# Mutating a minibinder against a putative lipoprotein from Enterobacterales

The target was a putative lipoprotein from Enterobacterales, or possibly one domain of it.

Target sequence: MPPHTKHSLLVPPDIIDRKKKITLEPQFLGDKHIIPNERTINNLVIVEIKPEFQSEFRNIVLPEMVESLKVEKGVLAMYAGTDSETPKRWYFYEIYASEEDYQLHRQTLHFLDYLRQTAHMSTSKDAIPVKPVFLRNKGGIKQDPHR

Starting binder sequence: MSSEAKFLLEKIEEVSEMFKRFSRSKSKDKEKKIERLEIFIAVLNALIRELRKAMREEEEREQ

Computed backbone of the complex, before any changes:
Amino acid sequence: MPPHTKHSLLVPPDIIDRKKKITLEPQFLGDKHIIPNERTINNLVIVEIKPEFQSEFRNIVLPEMVESLKVEKGVLAMYAGTDSETPKRWYFYEIYASEEDYQLHRQTLHFLDYLRQTAHMSTSKDAIPVKPVFLRNKGGIKQDPHR
Amino acid sequence: MSSEAKFLLEKIEEVSEMFKRFSRSKSKDKEKKIERLEIFIAVLNALIRELRKAMREEEEREQ
């Protein structure tokens, strides 16, 4: 496989590592079809966090999300953001492979410790189940969690 | 009862359901299961402490 495709596409220059001709990077989700997989769980979670705890909450929830993605096979995606006009409002979009995987996530040490640490920080939570209509990404989309 | 207290009671109920589901599950490592049960209790204790604070503040406002 020639590495040429990376050069002829308008992609970031750092993908040009010529000593890695190489194998295709695993950029696909394996052989699974996530959409329309009726077993996949999609949740939009809206959490209101007290203004005085914004930084502490961020420092607790982001490592928990990183750990979930790292160690839980059934956690397929997690995204977090704050409302642009009401920063105390957090949005989490979460994708689990199945209901069983969602329940396993809720039993993990990293999730329970997050709950313990943040028990005093939130004023409301709304977990909205979502029927996915379109799920794609280009891979490699990252936001630096310490910022 | 205040909206904060209602929210905390809902969280306590949710975590209690998670605790029940976990306690009924099979585990190959009994020591790790006991440790996880202890963590569920720690979460519930944290929520109960917050509930107590919310109720005391509500009572003080009503005096």

All structures and effects on binding described here were computed, and none was measured.

## Step 1: Met18Asn + Phe22Val + Arg36Gln

In the starting design, which served as the reference, binder Met18 lay against target Arg106 and Phe111, and binder Phe22 against target Gln107. Binder Arg36 hydrogen-bonded to the backbone of that glutamine and touched target Thr108, Leu109 and Leu112.

In silico, the variant's affinity declined steeply relative to the reference. Gln36 kept the hydrogen bond and Val22 still reached Gln107, but Asn18 only grazed target Gln103 and Arg106, and binder Ile39 parted from Leu109. The shorter side chains probably covered the target helix less well, although their separate effects were unknown.

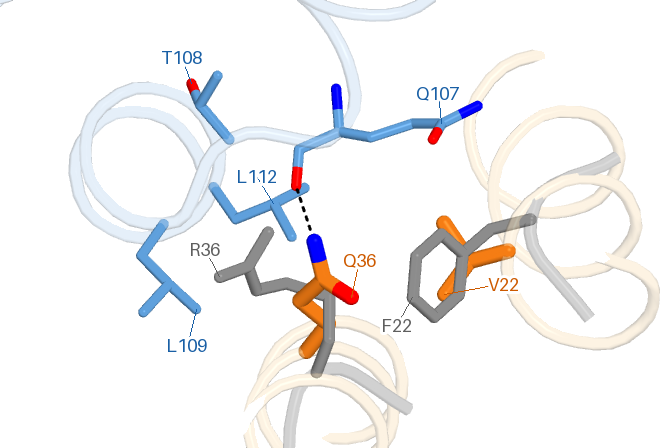
Arg36Gln and Phe22Val near target Gln107, Leu109 and Leu112, with old side chains in gray, new ones in orange and target residues in blue. Throughout, dashed lines are the polar contacts of just the one model drawn; the discussion ignores those that don't recur across predictions.

## Step 2: Val15Asp + Met18Tyr + Leu47Asp

Binder Val15 brushed target Leu115, Met18 covered target Arg106 and Phe111, and Leu47 rested on target Ala119.

The variant's predicted affinity, compared with that of the reference, was far lower. No binding arrangement could be modelled with confidence. Both aspartates replaced residues facing nonpolar target side chains, where a carboxylate would presumably shed water without gaining a partner.

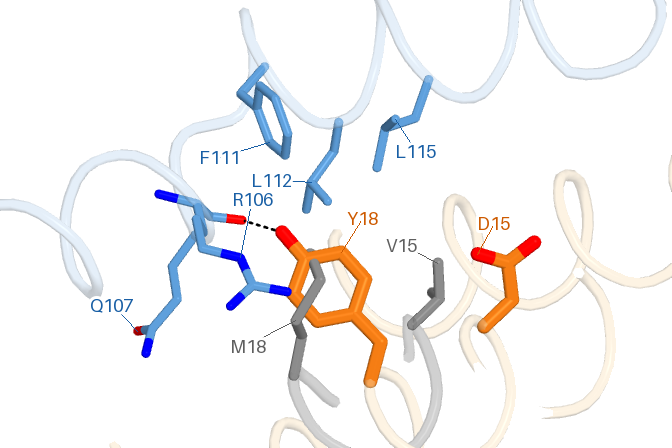
Met18Tyr and Val15Asp beside target Arg106, Phe111 and Leu115.

## Step 3: Val15Ile + Arg36Tyr + Leu47Ile

Isoleucines replaced binder Val15, near target Leu115, and Leu47, on target Ala119. Tyrosine replaced the arginine that bonded to the backbone of target Gln107.

This variant's binding was assessed computationally as much weaker than that of the reference. Its placement was uncertain, so contacts offered no explanation. A rigid tyrosine may have been unable to reproduce the backbone hydrogen bond.

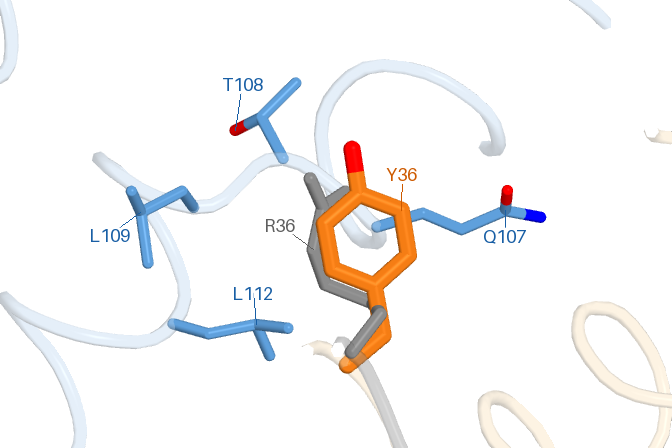
Arg36Tyr, overlaid on the reference pose, with target Gln107, Thr108, Leu109 and Leu112.

## Step 4: Glu4Asp + Lys11Arg + Glu14Trp

Binder Glu4 formed a salt bridge with target Lys50, Lys11 hydrogen-bonded to target Ser122, and Glu14 paired with target Arg106 and Lys125.

The mutations were predicted to weaken binding greatly. The shorter Asp4 had no lasting partner, and Trp14 leaned on target Arg106 and Phe111 without balancing any charge. Binder Arg11 sat near Lys125, while binder Arg21 left target Gln103 and lay near Arg106. Attraction had apparently given way to repulsion across a basic patch of the target.

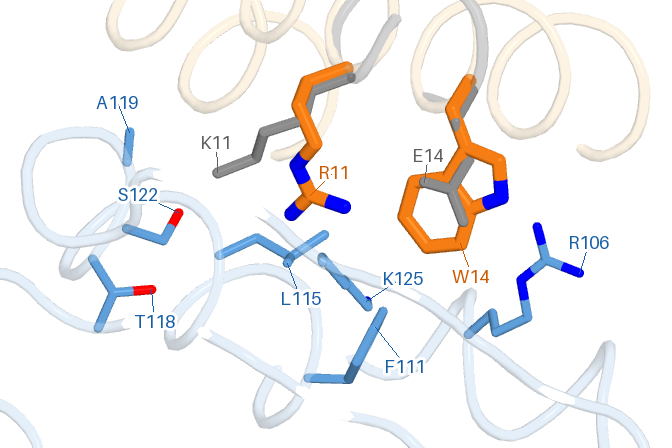
Glu14Trp and Lys11Arg among target Arg106, Phe111, Ser122 and Lys125.

## Step 5: Glu4Ser + Glu14Lys + Ala46Ser

Binder Glu4 and Glu14 were the acidic partners of target Lys50, Arg106 and Lys125, whereas Ala46 only skimmed target Arg116 and Ala119.

In silico, affinity fell far below that of the reference, and no reliable complex emerged. A lysine facing Arg106 and Lys125 would be expected to repel both, and a neutral serine could not replace the salt bridge to Lys50.

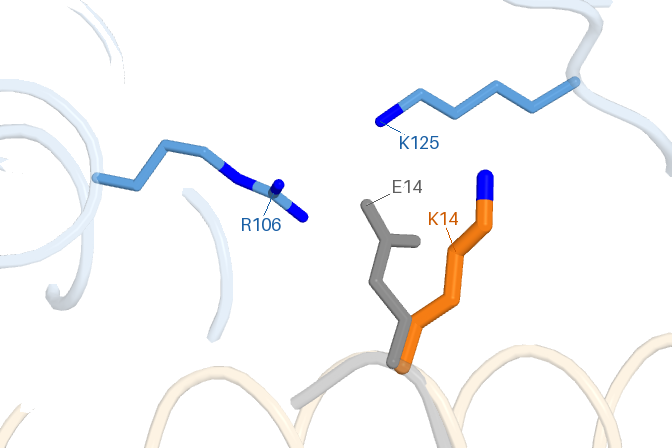
Glu14Lys with target Arg106 and Lys125.

## Step 6: Glu4Tyr + Phe7Gln + Ala42Gly

Binder Phe7 lay along the target from Ser122 to Lys125, a stretch that was mostly strand. Glu4 paired with target Lys50, and Ala42 lightly touched target Arg116.

Affinity appeared much lower than the reference's in the prediction, which left the binder's position unresolved. Loss of the broad aromatic face and of the salt bridge were plausible causes, and glycine may also have loosened the binder's second helix.

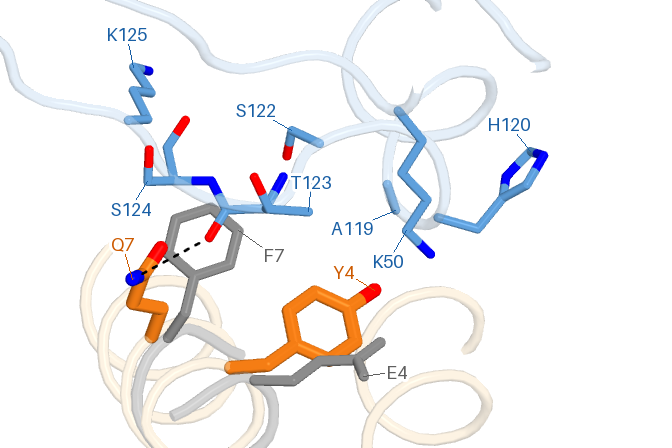
Phe7Gln and Glu4Tyr with target Lys50 and Ser122 through Lys125.

## Step 7: Lys11Ala + Glu14Tyr + Glu50Leu

Binder Lys11 bonded to target Ser122, Glu14 bridged target Arg106 and Lys125, and Glu50 lay against target His120.

Modelled binding for this variant was far weaker than for the reference, with no trustworthy geometry. Tyrosine could offer a hydroxyl but no negative charge, so the loss of the Glu14 salt bridges probably contributed.

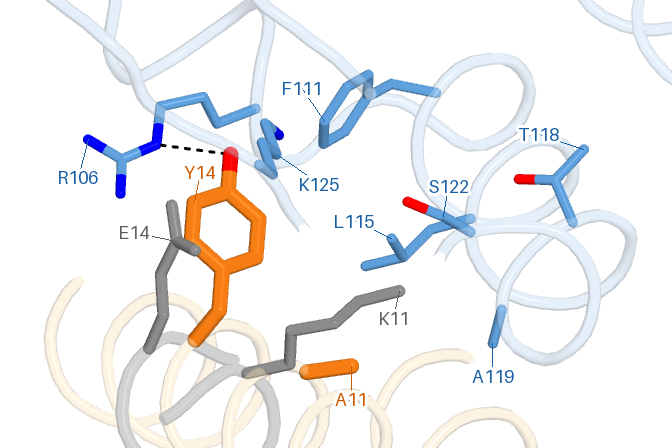
Glu14Tyr and Lys11Ala near target Arg106, Ser122 and Lys125.

## Step 8: Glu4Gln + Leu47Ala + Glu50Pro

These binder positions met target Lys50, Ala119 and His120, respectively.

Together the mutations sharply weakened predicted binding, and the new contacts could not be established. Glutamine lacked the charge that attracted Lys50, alanine may have fallen short of Ala119, and proline, having no backbone amide hydrogen, may have distorted the second helix.

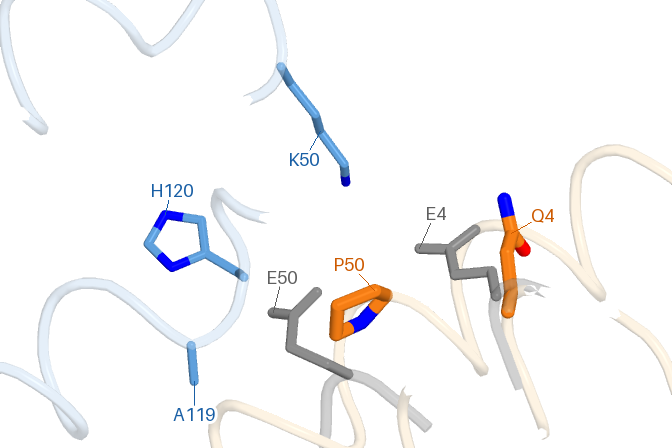
Glu50Pro and Glu4Gln with target Lys50, Ala119 and His120.

## Step 9: Glu14Trp + Arg21Leu + Val43Glu

Binder Glu14 engaged target Arg106 and Lys125, Arg21 touched target Gln103, and Val43 nestled among target Leu112, Leu115 and Arg116.

In silico, affinity dropped heavily relative to the reference, and the binder found no convincing placement. Besides removing the Glu14 salt bridges, the mutations put a charge where valine had met leucines, a cost that nearby Arg116 probably could not repay.

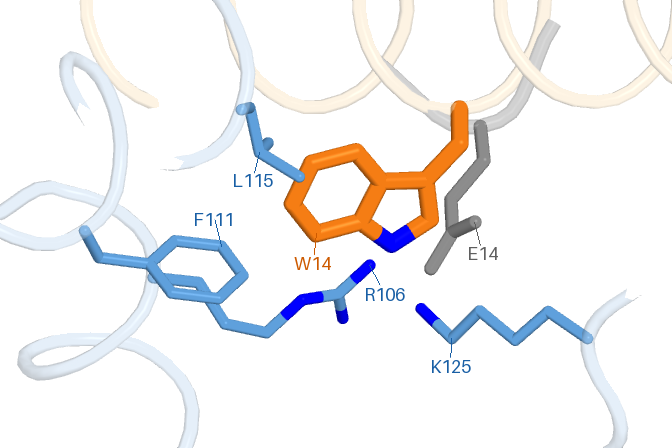
Glu14Trp, superimposed on the reference pose, with target Arg106, Phe111, Leu115 and Lys125.

## Step 10: Glu14Ala + Leu47Ile + Glu50Ser

Binder Glu14 held target Arg106 and Lys125, while Leu47 and Glu50 covered target Ala119 and His120 at the end of a helix.

The variant's expected affinity was far lower than that of the reference. No dependable structure showed why. Because alanine is small, the result suggested that missing charge at position 14 could matter even without added bulk, though the other mutations may have shared the blame.

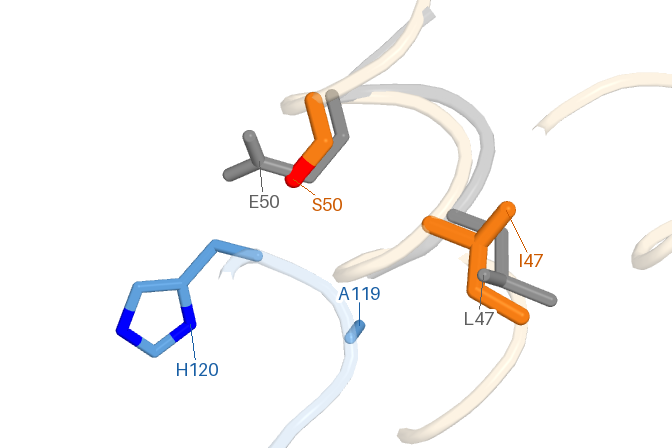
Glu50Ser and Leu47Ile, overlaid on the reference pose, beside target Ala119 and His120.

## Step 11: Phe7Gly + Lys11Pro + Glu50Thr

Binder Phe7 covered target Ser122 through Lys125, Lys11 bonded to the same Ser122, and Glu50 touched target His120.

This variant's computed binding was much weaker than that of the reference, and its orientation remained in doubt. Glycine and proline a turn apart probably destabilized the first helix, in addition to stripping away the side chains that met this stretch.

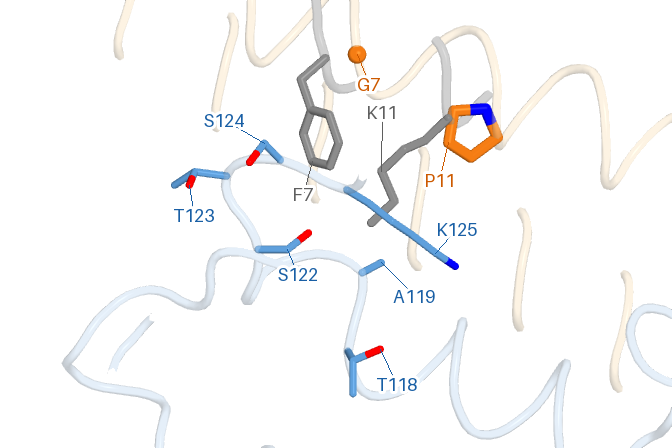
Phe7Gly and Lys11Pro beside target Ser122 through Lys125.

## Step 12: Glu14Ala + Arg21Asn + Arg36Gln

The reference was still the starting design. Its Glu14 paired with target Arg106 and Lys125, its Arg21 touched target Gln103, and its Arg36 bonded to the backbone of target Gln107.

The mutations greatly weakened binding in the model. Neither Ala14 nor Asn21 kept a stable contact, whereas Gln36 preserved the backbone bond. Binder Ala42 gained contact with target Arg116, but binder Met18 and Val43 lost target Phe111 and Leu112, respectively. The missing salt bridges again seemed a likely cause.

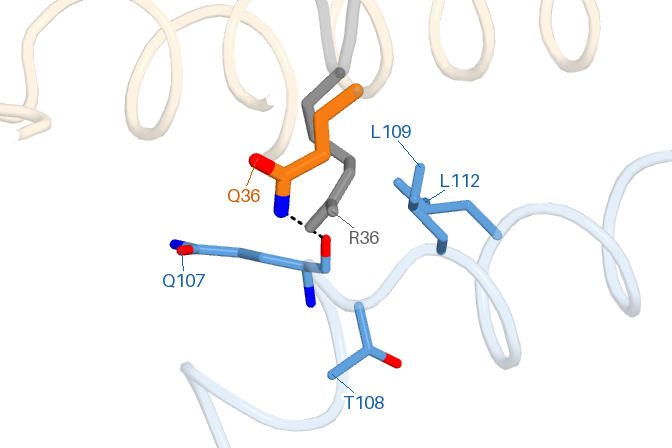
Arg36Gln with target Gln107, Thr108, Leu109 and Leu112.

## Step 13: Ser3Gln + Lys11Glu + Leu47Tyr

Binder Ser3 had no consistent contact with the target, Lys11 hydrogen-bonded to target Ser122, and Leu47 rested on target Ala119.

In silico, the variant's affinity improved over the reference, and all three mutations were carried forward in a new reference. Glu11 formed a salt bridge with target Lys125, Tyr47 remained on Ala119, and Gln3 stayed unengaged. The charge reversal was the most plausible explanation, since it put an acid in place of a base beside the target's basic patch, but it was not tested alone.

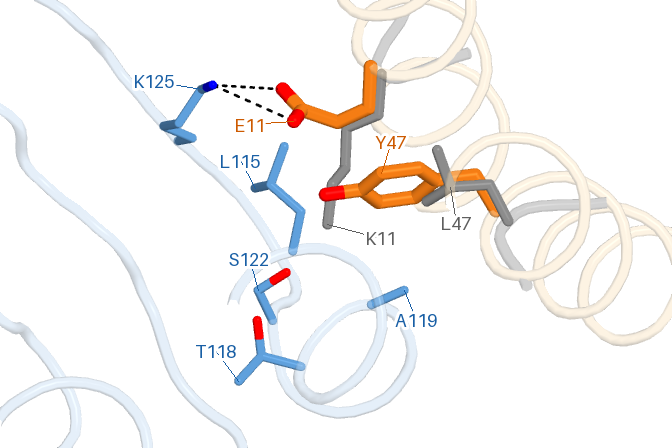
Lys11Glu and Leu47Tyr with target Ala119, Ser122 and Lys125.

## Step 14: Phe7Leu + Val43Ala + Tyr47Phe

In the new reference, binder Phe7 lay along target Ser122 through Lys125, Val43 met target Leu112, Leu115 and Arg116, and Tyr47 covered target Ala119.

Predicted affinity, compared with that reference, was far lower, and no well-defined complex was obtained. Each replacement was nonpolar but smaller, which suggested that hydrophobic character was insufficient without the size and shape to fill these sites.

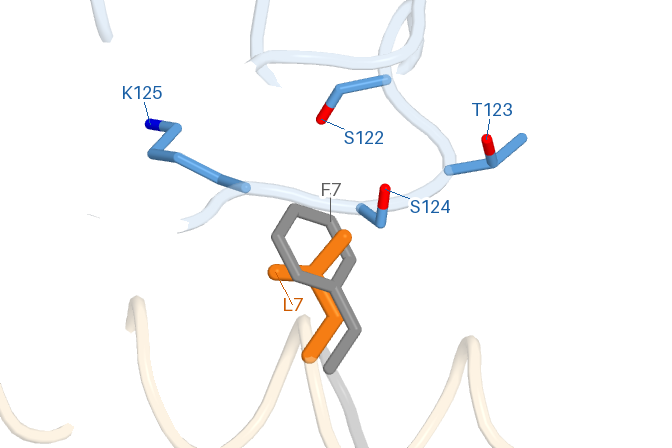
Phe7Leu alongside target Ser122, Thr123, Ser124 and Lys125.

## Step 15: Lys30Glu + Arg36Gln + Ile39Ala

Binder Lys30 had no persistent target partner. Arg36 bonded to the backbone of target Gln107, and both it and Ile39 touched target Leu109 and Leu112.

This variant's binding was computed to be stronger than that of the reference, which it replaced. Gln36 kept the backbone bond and the Leu109 contact, Ala39 touched only Leu112, and Glu30 remained free. Binder Glu35 now reached Leu109, and binder Ala42 and Ala46 settled against target Arg116.

Smaller side chains may have let the second helix sit closer, and the reduced positive charge may have suited the basic site. Arg36Gln had also appeared in two variants with poor predictions, a reminder that a combined result says little about any one mutation.

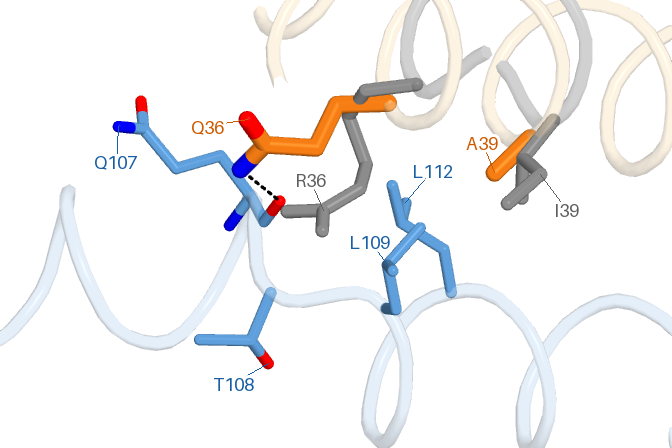
Arg36Gln and Ile39Ala facing target Gln107, Leu109 and Leu112.

## Step 16: Phe7Met + Leu8Met + Phe40His

Binder Phe7 spanned target Ser122 through Lys125, Leu8 grazed target Ala119, and Phe40 lay against target Gln107 and Leu112.

The mutations weakened predicted binding, and the reference was kept. Met7 reached only target Thr123 and Ser124, His40 retained only Leu112, and Met8 remained marginal. Binder Glu50 gained contact with Ala119, but binder Glu14 lost its bridge to Lys125, and binder Ala42 and Ala46 drew away from target Arg116. The two phenyl rings may have helped to seat both helices.

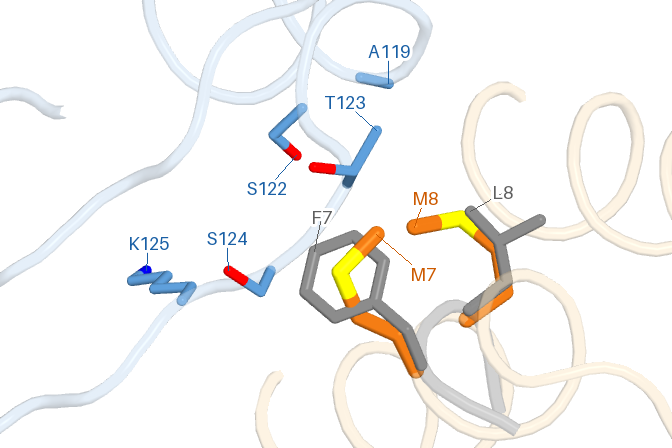
Phe7Met and Leu8Met near target Ala119 and Ser122 through Lys125.

## Step 17: Phe7Leu + Phe22Gln + Ala39Pro

Binder Phe7 covered target Ser122 through Lys125, Phe22 rested on target Gln107, and Ala39 touched target Leu112.

In silico, affinity declined sharply relative to the reference. Leu7 kept the same neighbors, Gln22 hydrogen-bonded to Gln107, and Pro39 touched target Leu109 and Leu112. Elsewhere on the binder, however, Glu14 lost its bridge to Lys125, Glu35 left Leu109, and Gln36 lost its bond to the Gln107 backbone. Proline may have distorted the preceding helical turn, although its effect was not isolated.

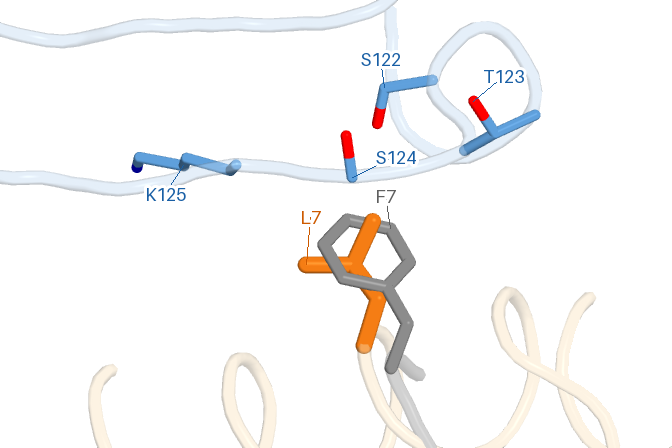
Phe7Leu with the target segment from Ser122 to Lys125.

## The resulting design

The best design was that of step 15, carrying Ser3Gln + Lys11Glu + Lys30Glu + Arg36Gln + Ile39Ala + Leu47Tyr. Its predicted binding was far better than that of the starting design, and its interface was modelled with confidence.

Final binder sequence: MSQEAKFLLEEIEEVSEMFKRFSRSKSKDEEKKIEQLEAFIAVLNAYIRELRKAMREEEEREQ

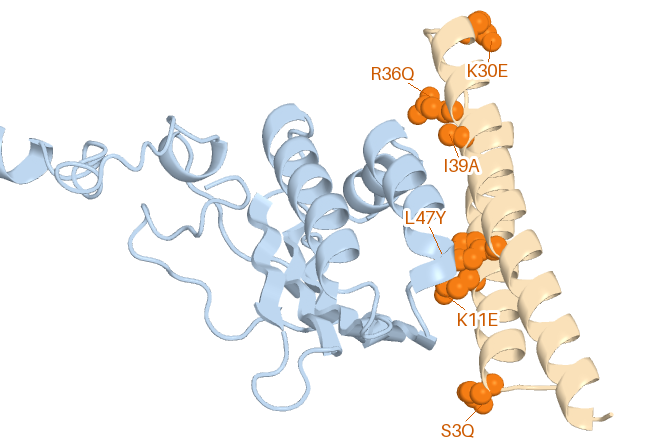
The whole final complex, with the target in pale blue, the binder in pale orange and side chains that differ from the start as orange spheres.

## What the target wants from a binder

Because mutations always came in groups, the preferences at single positions remained inferences. On the binder's first helix, the predictions favored acids opposite the target's basic residues: Glu4 at Lys50, Glu11 at Lys125, and Glu14 at both Arg106 and Lys125. They also favored phenylalanine at position 7 against the target strand. Every variant that replaced Glu4, Phe7 or Glu14 fared worse. Binder Met18, Arg21 and Phe22 completed this face with large side chains against target Arg106, Gln103 and Gln107, respectively.

On the second helix, the predictions favored a flexible hydrogen-bond donor at position 36 for the backbone of target Gln107, followed by a closely fitted nonpolar surface. Small alanines at binder positions 39, 42 and 46 flanked Phe40 and Val43 over target Leu112, Leu115 and Arg116. Binder Tyr47 and Glu50 covered target Ala119 and His120.

The predictions disfavored combinations that put positive charge beside target Arg106 and Lys125, carboxylates at the nonpolar binder positions 15, 43 or 47, smaller side chains at positions 7 or 43, or proline or glycine within either helix.